This site asks a binder to solve two chemical problems at once. Part of the target's surface is greasy and rewards nonpolar side chains that bury against it. Around that patch lie acidic residues and polar loops, which favor positive charge or hydrogen bonds. The binder is a nanobody, whose three variable loops (CDR1, CDR2 and CDR3) have to divide the work. The target is a cystatin domain-containing protein from Tetranychidae, the spider mites.

Target sequence: MKLILVIAVCLIGASHQFRFGGWQTSDANSETIKDLAQVATEHRNSQINSLYYRTLVEIKSAKQQVVNGMKYELTLVLADTNCAKQDAGAKLCPVGQGAAKEECVYTIWVESTKEEPAVTSSSCTDL

Starting binder sequence: QVQLQESGGGLVQAGSSLRLACAATGSNSGPLVMGWYRQAPGKQRGMVAIINSSGIADYADSVKGRFTISRDNAKNTVYLQMNSLKPEDTATYYCHALVLERSGGRLRIYNYWGQGTQVTVSS

The predicted pose of the binder on its target:
């Protein structure tokens, strides 16, 4: 009990005490980050020439910066699936063993004057 | 719908301190950014300080070093500690919240505003 409580308090205190020149790591498990990662995933599928859906398999990291709203930088792992993009269940399609993967760094701006988040940059590298 | 409730304004002498509070209710995931804006008579509303859920903050140049924004995520409440107040800080202070929510299957950006609280700094 005491060791577990000390560890939890230290982790919480350390994360809340750090202030950097505008950059902070973000909780990759938050609903906000998951929602934005899906925005990036849909953007990736709209940009690739494959007929098959490429699905999000990991959010490696998330960073955020307050800039007239919030800018996010997401490092994501996406993987090929065997589901066609137009299939109704494509977003739920499982990743097969040995599926090709890529790492993508996305910048998304949740700009306070806009209606929806926007992808401002993306860069993907085969894994 | 998000609702914002402000408190803590008042009339103080120059050099004094005040602490504003704003509680946000009705957001499922909590606001992404909360902040304070101010508007003096005859002027446009301007940013004073903004803060995200991770504690990253930004300030207008005119308040840096004097004002501190902080946030209690458990209560979705933002605070503005205003020190070394000057007559030019006199304004109506408005709470703002930036919220992402799904509406009709799309991720949408919403801006909510409080009713405002008056801060008056006499010389």
């Amino acid at each position: 009990m005491k060791l577990i409580l000390v560890i939890a308090v230290c982790l919480i205190g350390a994360s809340h005490q750090f202030r950097f020149g505008g950059w902070q790591t973000s909780d990759a498990n938050s609903e906000t980050i998951k929602d934005l990662a899906q925005v990036a995933t849909e953007h990736r599928n709209s940009q690739i020439n494959s007929l098959y859906y490429r699905t999000l398999v990991e959010i490696k990291s998330a960073k955020q910066q307050v800039v007239n709203g919030m800018k996010y930088e997401l490092t994501l792992v996406l993987a090929d699936t065997n589901c066609a993009k137009q299939d109704a269940g494509a977003k739920l399609c499982p990743v097969g063993q040995g599926a090709a993967k890529e790492e993508c760094v996305y910048t998304i701006w949740v700009e306070s004057t806009k209606e929806e988040p926007a992808v401002t940059s993306s860069s993907c590298t085969d894994l | 719908q998000v609702q914002l409730q402000e408190s803590g304004g008042g009339l103080v002498q120059a050099g004094s301190s005040l602490r504003l509070a704003c509680a946000a209710t009705g957001s499922n995931s909590g606001p992404l950014v909360m902040g304070w804006y101010r508007q003096a008579p005859g002027k446009q509303r301007g940013m004073v300080a903004i803060i995200n859920s991770s504690g990253i903050a930004d300030y207008a140049d005119s308040v840096k070093g004097r004002f501190t924004i902080s946030r209690d995520n458990a209560k979705n409440t933002v605070y503005l500690q205003m020190n070394s107040l000057k007559p030019e800080d006199t304004a109506t202070y408005y709470c703002h919240a930036l919220v992402l929510e799904r509406s009709g299957g799309r991720l949408r950006i919403y801006n909510y505003w409080g009713q405002g609280t008056q801060v008056t700094v006499s010389s």

Residues are numbered sequentially along each chain as shown. On the target, L36, V39, V66, M70, Y72 and V110 supply the greasy surface, D35, E115 and E116 the negative charge, and Q24 and Q64 polar side chains. In the starting binder, CDR3 covers the most ground: L98, L100, L107 and I109 pack against the target, while R102, R106 and R108 pair with its acids. CDR2 reaches Q24, Q64, V66 and M70, and CDR1 adds L32. Take every verdict on binding below as a prediction: structures and outcomes alike are computed, not measured.

## Round 1: L32F

Q: The binder's L32, in CDR1, packs on the target's T32 and V110. Does L32F make this binder a better binder?

A: No, a far worse one, by prediction, so L32 stays. With F32 the model no longer settles on a reliable placement, so there are no new contacts to read. Phenylalanine is bulkier than leucine and may fit poorly here, but that is only an inference.

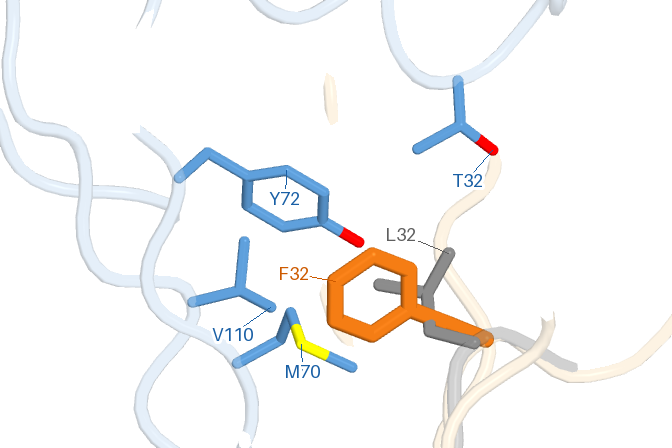
Close-up of L32F, with the variant laid onto the earlier design's pose: old side chain gray, new one orange, and target residues T32, M70, Y72 and V110 blue. Throughout, dashed lines are the polar contacts of just the one model drawn; the text goes by what most predictions agree on, which may be fewer bonds.

## Round 2: S54L

Q: S54, in the binder's CDR2, hydrogen-bonds to the target's Q64. I need a binder at least as good as the best design so far. Does the S54L variant clear that bar?

A: Yes, it is predicted to match it, though a tie changes nothing and S54 is kept. L54 gives up the hydrogen bond and packs on Q24 and Q64 instead. The likely reading is an even trade, one polar contact for a broader nonpolar one.

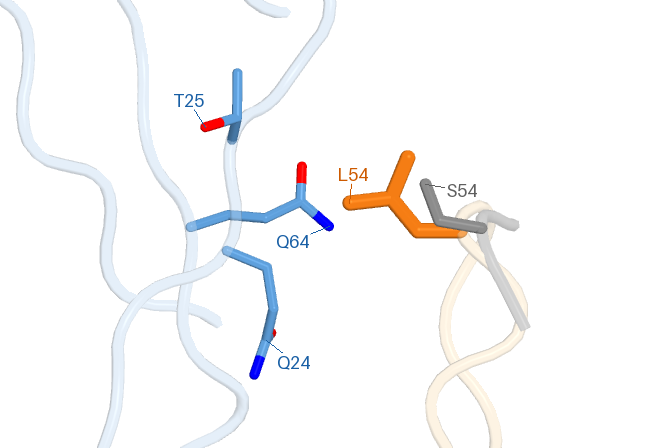
Close-up of S54L, with the old binder laid onto the new pose and target residues Q24, T25 and Q64 drawn.

## Round 3: I56G

Q: I56, also in CDR2, packs on the target's Q24. The edit to glycine removes that side chain altogether. Does I56G compromise binding relative to the best design so far?

A: No, it's a predicted improvement, and I56G is carried forward. G56 itself makes only slight contact with R19, Q24 and V66. The gains are next door: the binder's N52 now hydrogen-bonds to Q24, S53 hydrogen-bonds to Q64, and S54 packs on Q24. A plausible reason is that losing the bulky side chain lets these polar neighbors sit closer to the target's glutamines.

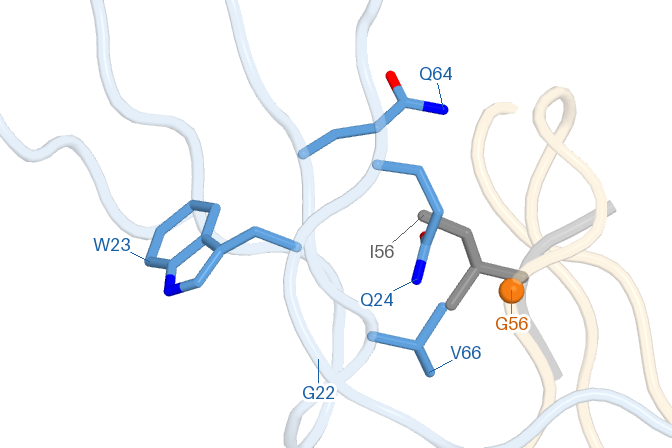
Close-up of I56G, with target residues G22, W23, Q24, Q64 and V66 drawn.

## Round 4: G56Y

Q: The best design so far has G56, which makes little contact of its own while its neighbors engage the target. Give me a call on G56Y: keep, cut, or indifferent?

A: Indifferent; predicted binding is flat, and G56 remains. Y56 packs on the target's Q24 and V66. In exchange, the binder's V33 loses its packing on M70, and S54 loses both its packing on Q24 and its hydrogen bond to the backbone of T25. The aromatic ring's new contacts probably just offset what the neighbors lose.

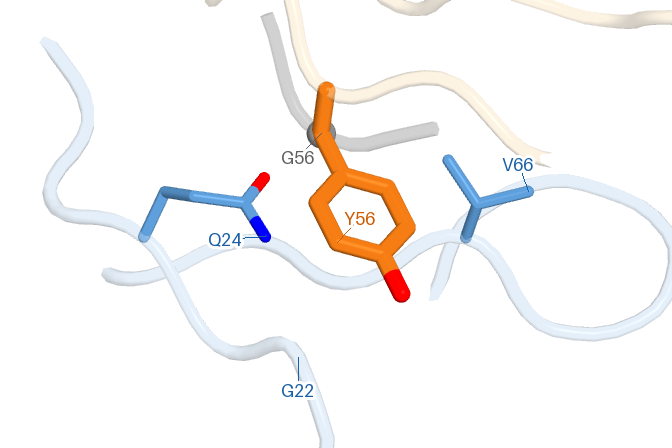
Close-up of G56Y, with target residues G22, Q24 and V66 drawn.

## Round 5: G56S

Q: Serine is much smaller than tyrosine and brings a hydroxyl to the same spot, where G56 only grazes the target's R19, Q24 and V66. Is binding lost with G56S?

A: Yes, binding is predicted to decline, and G56 is retained. S56 does hydrogen-bond to Q24, but N52's hydrogen bond to Q24 and S53's to Q64 both disappear, as does V33's packing on M70. One new polar contact probably doesn't repay the several it displaces.

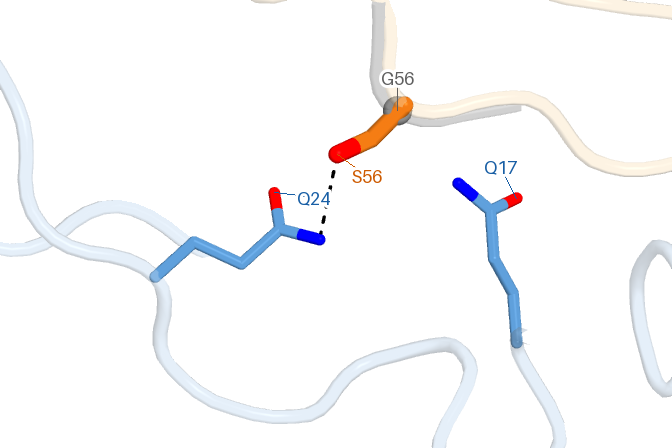
Close-up of G56S, with the old binder laid onto the new pose and target residues Q17 and Q24 drawn.

## Round 6: S54L

Q: This edit returns, now beside G56 rather than I56. S54 currently packs on the target's Q24 and Q64, hydrogen-bonds to Q64 and to the backbone of T25, and uses its own backbone to hydrogen-bond to R19. Does S54L make this binder a better binder?

A: Yes, it does, according to the prediction, and S54L joins the best design so far. L54 packs on Q24 and Q64, and its backbone hydrogen-bonds to Q24. V33 gains packing on V66, while L32 loses its packing on T32 and V110, and S53 its hydrogen bond to Q64. The contact list alone doesn't explain a gain. Since the same edit was flat beside I56, the smaller neighbor may be what lets leucine pay off.

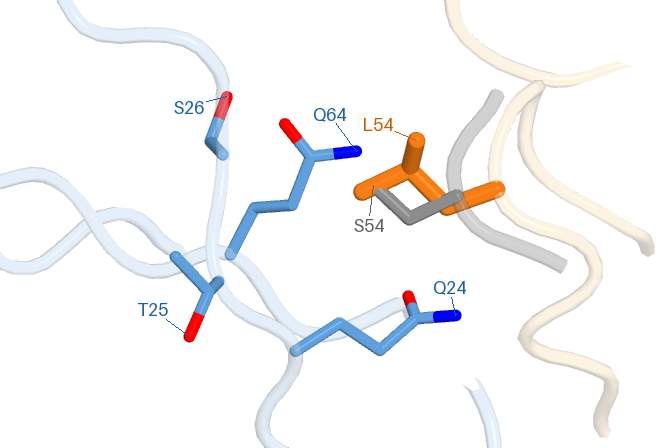
Close-up of S54L, with target residues Q24, T25, S26 and Q64 drawn.

## Round 7: G55D

Q: G55, between L54 and G56 in CDR2, only brushes the target's Q24. I need a binder at least as good as the best design so far. Does the G55D variant clear that bar?

A: Yes, it is predicted to match it, without earning a place, so G55 stays. D55 also only brushes Q24. The added negative charge finds no partner on the target, which fits a flat result.

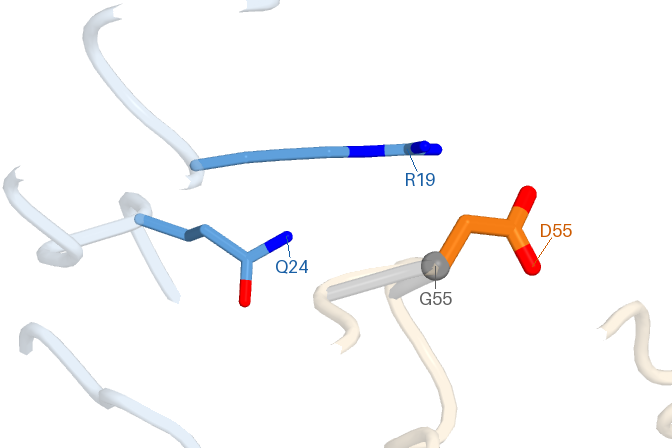
Close-up of G55D, with target residues R19 and Q24 drawn.

## Round 8: N52S + I109N

Q: Two edits arrive together. N52, in CDR2, hydrogen-bonds to the target's Q24 and packs on V66 and M70. I109, in CDR3, packs on V110, K114, E115, E116 and P117, and pairs backbone to backbone with E115. Does N52S + I109N compromise binding relative to the best design so far?

A: No, it is predicted to match it, and the best design so far keeps N52 and I109. S52 is left with only light contacts. N109 keeps the backbone pairing and most of the packing, loses P117, and adds hydrogen bonds to the backbones of E111, K114 and E116. Those polar contacts may make up for what is lost at both positions, but the pair was judged as one, so neither edit's own effect is known.

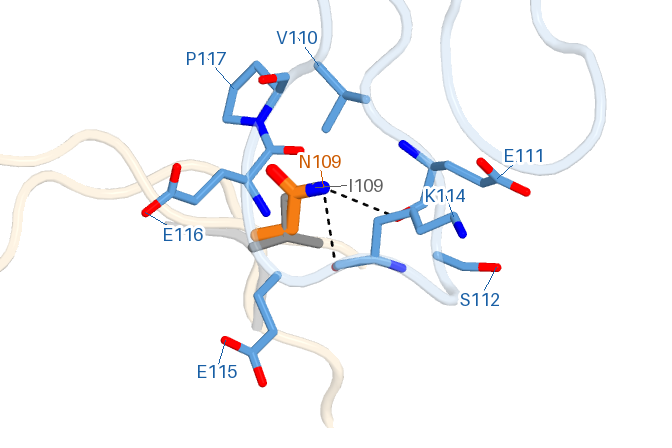
Close-up of I109N, with target residues V110, E111, S112, K114, E115, E116 and P117 drawn.

## Round 9: I109F

Q: I109 is edited again, this time alone and to an aromatic residue. It still packs on the target's V110, K114, E115, E116 and P117, with its backbone bonded to E115. Give me a call on I109F: keep, cut, or indifferent?

A: Cut; binding is predicted to worsen greatly, and I109 is kept. F109 holds on to V110, E115, P117 and the backbone pairing, but drops K114 and E116. Elsewhere, L98 loses its packing on G69 and S112, and V33 its packing on V66, while L100 gains T32. The larger, rigid ring probably fits less well here and disturbs its surroundings.

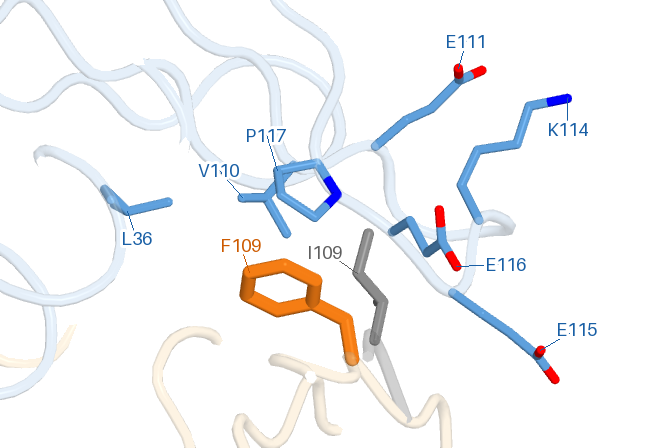
Close-up of I109F, with target residues L36, V110, E111, K114, E115, E116 and P117 drawn.

## Round 10: L32Q + D58E

Q: Since round 6, L32 has made only light contact with the target's T32, M70, Y72 and V110. D58, in CDR2, barely reaches V66. Is binding lost with L32Q + D58E?

A: No, it's predicted to be gained, and both edits are carried forward. Q32 hydrogen-bonds to T32, and E58 hydrogen-bonds to the backbone of N68. L98 picks up V110 and L107 picks up V39, while V33 loses V66 and L98 loses G69. Two weakly engaged side chains now make polar contacts, a likely source of the gain, though nothing here shows how the credit divides.

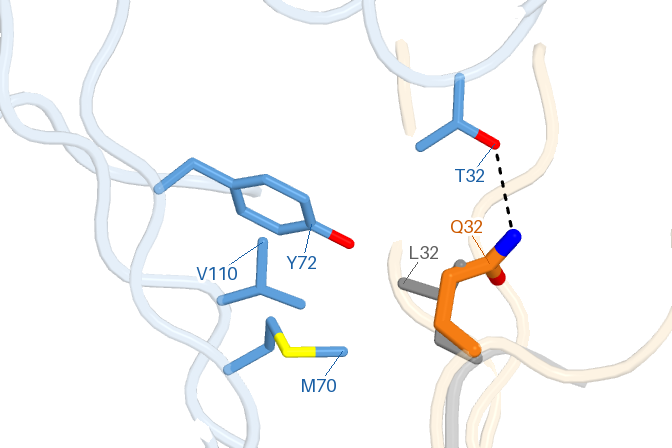
Close-up of L32Q, with target residues T32, M70, Y72 and V110 drawn.

## Round 11: R102H

Q: R102, in CDR3, packs on the target's D35 and forms a salt bridge with it. Does R102H make this binder a better binder?

A: No, it's predicted to be no different, so R102 stays. H102 still packs on D35 and replaces the salt bridge with a hydrogen bond. Keeping a polar partner for the acid may be enough to hold binding level.

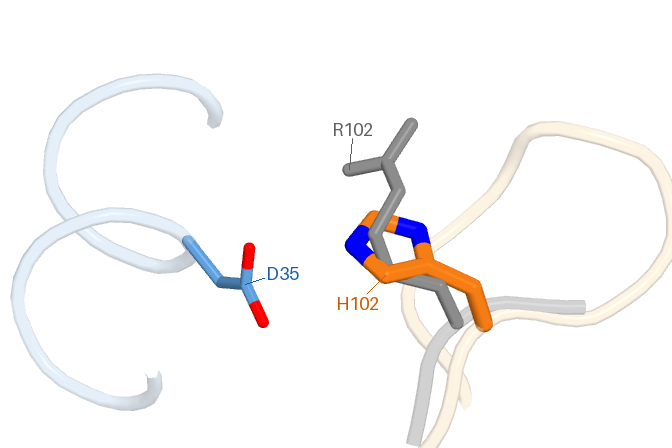
Close-up of R102H, with target residue D35 drawn.

## Round 12: L100W + R102E

Q: L100, in CDR3, packs on the target's L36, V110 and P117, and R102 still has its salt bridge with D35. Both change here. I need a binder at least as good as the best design so far. Does the L100W + R102E variant clear that bar?

A: No, it is predicted to fall far short, and neither edit is adopted. W100 shifts to T32, M70, Y72 and V110, leaving L36 and P117. E102 scarcely touches D35, as expected when two negative charges meet. Q32 also loses its hydrogen bond to T32, and L98 its packing on V110. Tryptophan's bulk and the reversed charge could each be to blame; the pair can't be separated.

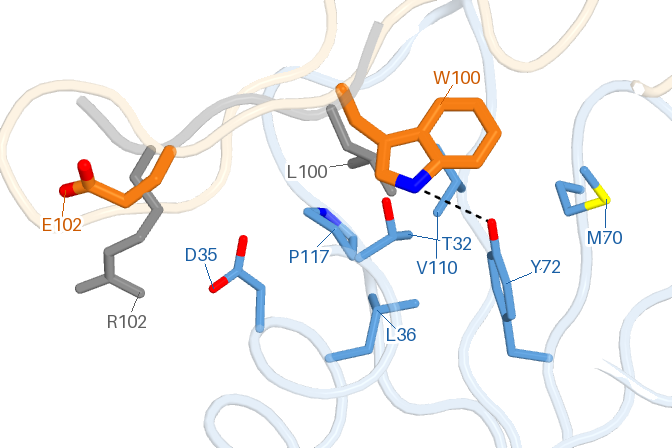
Close-up of L100W + R102E, with target residues T32, D35, L36, M70, Y72, V110 and P117 drawn.

## Round 13: N52E + I109R

Q: N52 hydrogen-bonds to the target's Q24 and packs on V66 and M70. I109 packs along V110, K114, E115, E116 and P117. Does N52E + I109R compromise binding relative to the best design so far?

A: Yes, it is predicted to compromise it badly, and both original residues stay. E52 keeps its packing but hydrogen-bonds to Q64 instead of Q24. R109 packs only on V110 and E115, though it hydrogen-bonds to the backbones of E111 and K114 and keeps the backbone pairing with E115. Despite the acids nearby, it forms no salt bridge. The lost nonpolar packing may matter most, but the two edits can't be told apart.

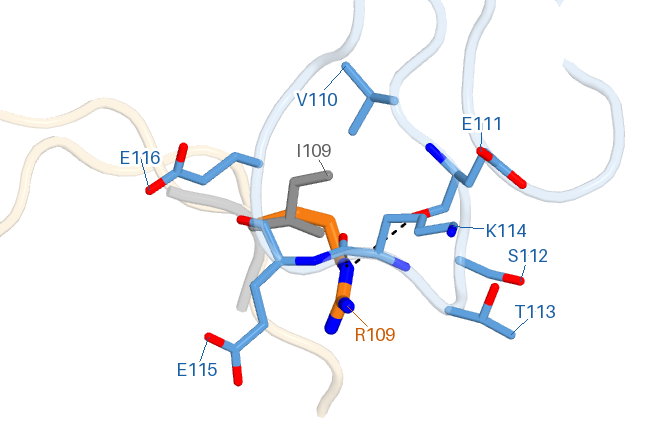
Close-up of I109R, with target residues V110, E111, S112, T113, K114, E115 and E116 drawn.

## Round 14: N28T

Q: N28, in CDR1, has no steady contact with the target. Give me a call on N28T: keep, cut, or indifferent?

A: Indifferent; binding is predicted to be flat, and N28 is left in place. T28 has no steady contact either. A small polar swap away from the interface would be expected to change little.

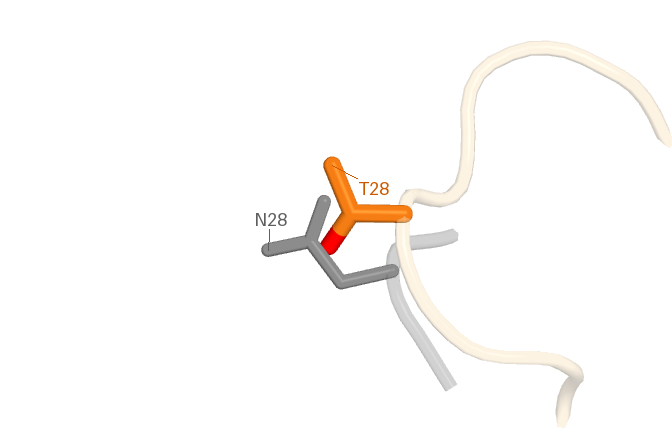
Close-up of N28T, where no target residue is close enough to be drawn.

## Round 15: G56F

Q: G56 comes up once more, now with L54 beside it. It lightly touches the target's Q24 and V66. Is binding lost with G56F?

A: Yes, binding is predicted to decline sharply, and G56 is kept. F56 packs on R19 and Q24, but N52 loses its hydrogen bond to Q24, and L54 loses both its backbone hydrogen bond to Q24 and its packing there. The bulky ring probably crowds out neighbors that were doing more.

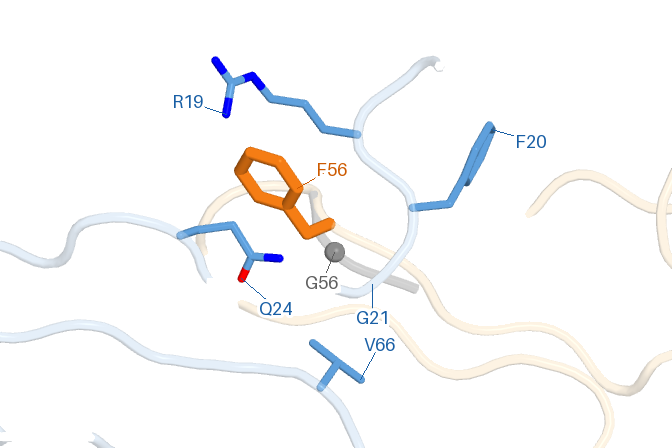
Close-up of G56F, with target residues R19, F20, G21, Q24 and V66 drawn.

## Round 16: Q32N

Q: Q32 hydrogen-bonds to the target's T32. Asparagine has the same amide group on a shorter side chain. Does Q32N make this binder a better binder?

A: No, it's predicted to be no different, and Q32 stays. N32 also hydrogen-bonds to T32, so the key polar contact appears to survive the shortening.

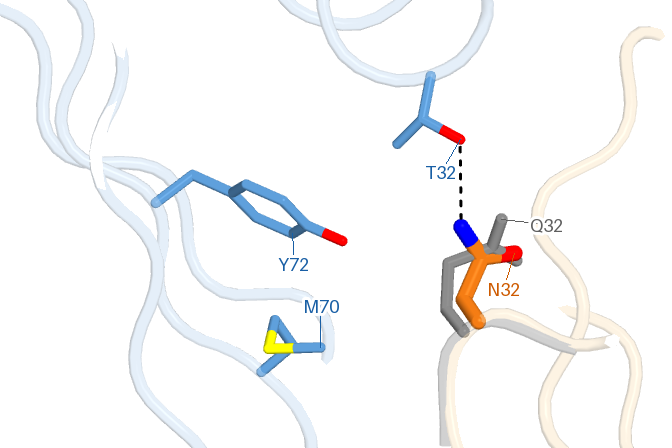
Close-up of Q32N, with target residues T32, M70 and Y72 drawn.

## The overall best

The best design overall is the one from round 10, carrying I56G, S54L, L32Q and D58E. It is predicted to bind far better than the starting binder.

Final binder sequence: QVQLQESGGGLVQAGSSLRLACAATGSNSGPQVMGWYRQAPGKQRGMVAIINSLGGAEYADSVKGRFTISRDNAKNTVYLQMNSLKPEDTATYYCHALVLERSGGRLRIYNYWGQGTQVTVSS

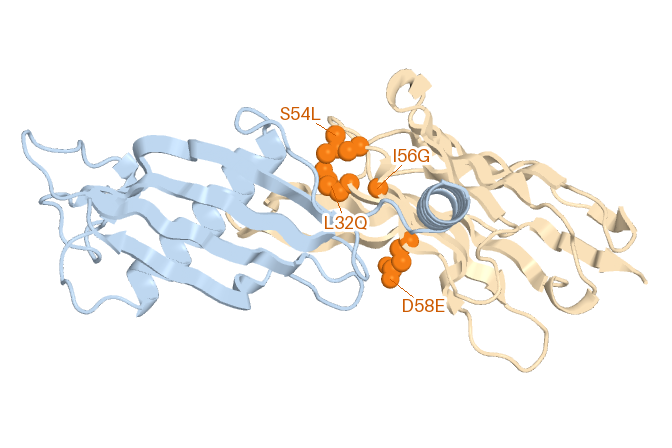
The whole final complex, with the target pale blue, the binder pale orange, and the side chains that differ from the start shown as orange spheres.

## What this target wants from a binder

Q: What do the predictions favor at this site?

A: They favor a CDR3 that combines nonpolar packing with positive charge. L98, L100, L107 and I109 cover the greasy surface around L36, V39, V110 and P117, while R102, R106 and R108 face D35 and E116. At 109, isoleucine is the safe choice: phenylalanine alone is far worse, arginine fails in a pair, and asparagine holds level only alongside N52S. At 102, arginine or histidine serves; glutamate is suspect, though it was seen only with L100W.

In CDR2, they favor glycine at 56, so that its neighbors can reach Q24. Serine and phenylalanine there do worse, and tyrosine gains nothing. Leucine at 54 helps beside that glycine but not beside isoleucine. N52 adds useful-looking contacts with Q24, V66 and M70, though its edits never came alone.

In CDR1, position 32 suits a small amide side chain that can hydrogen-bond to T32, and phenylalanine is best avoided. Glutamate at 58 reaches the backbone of N68, but it arrived together with L32Q, so its own share remains open. The broader caution is to judge an edit by what its neighbors lose as well as by what it touches.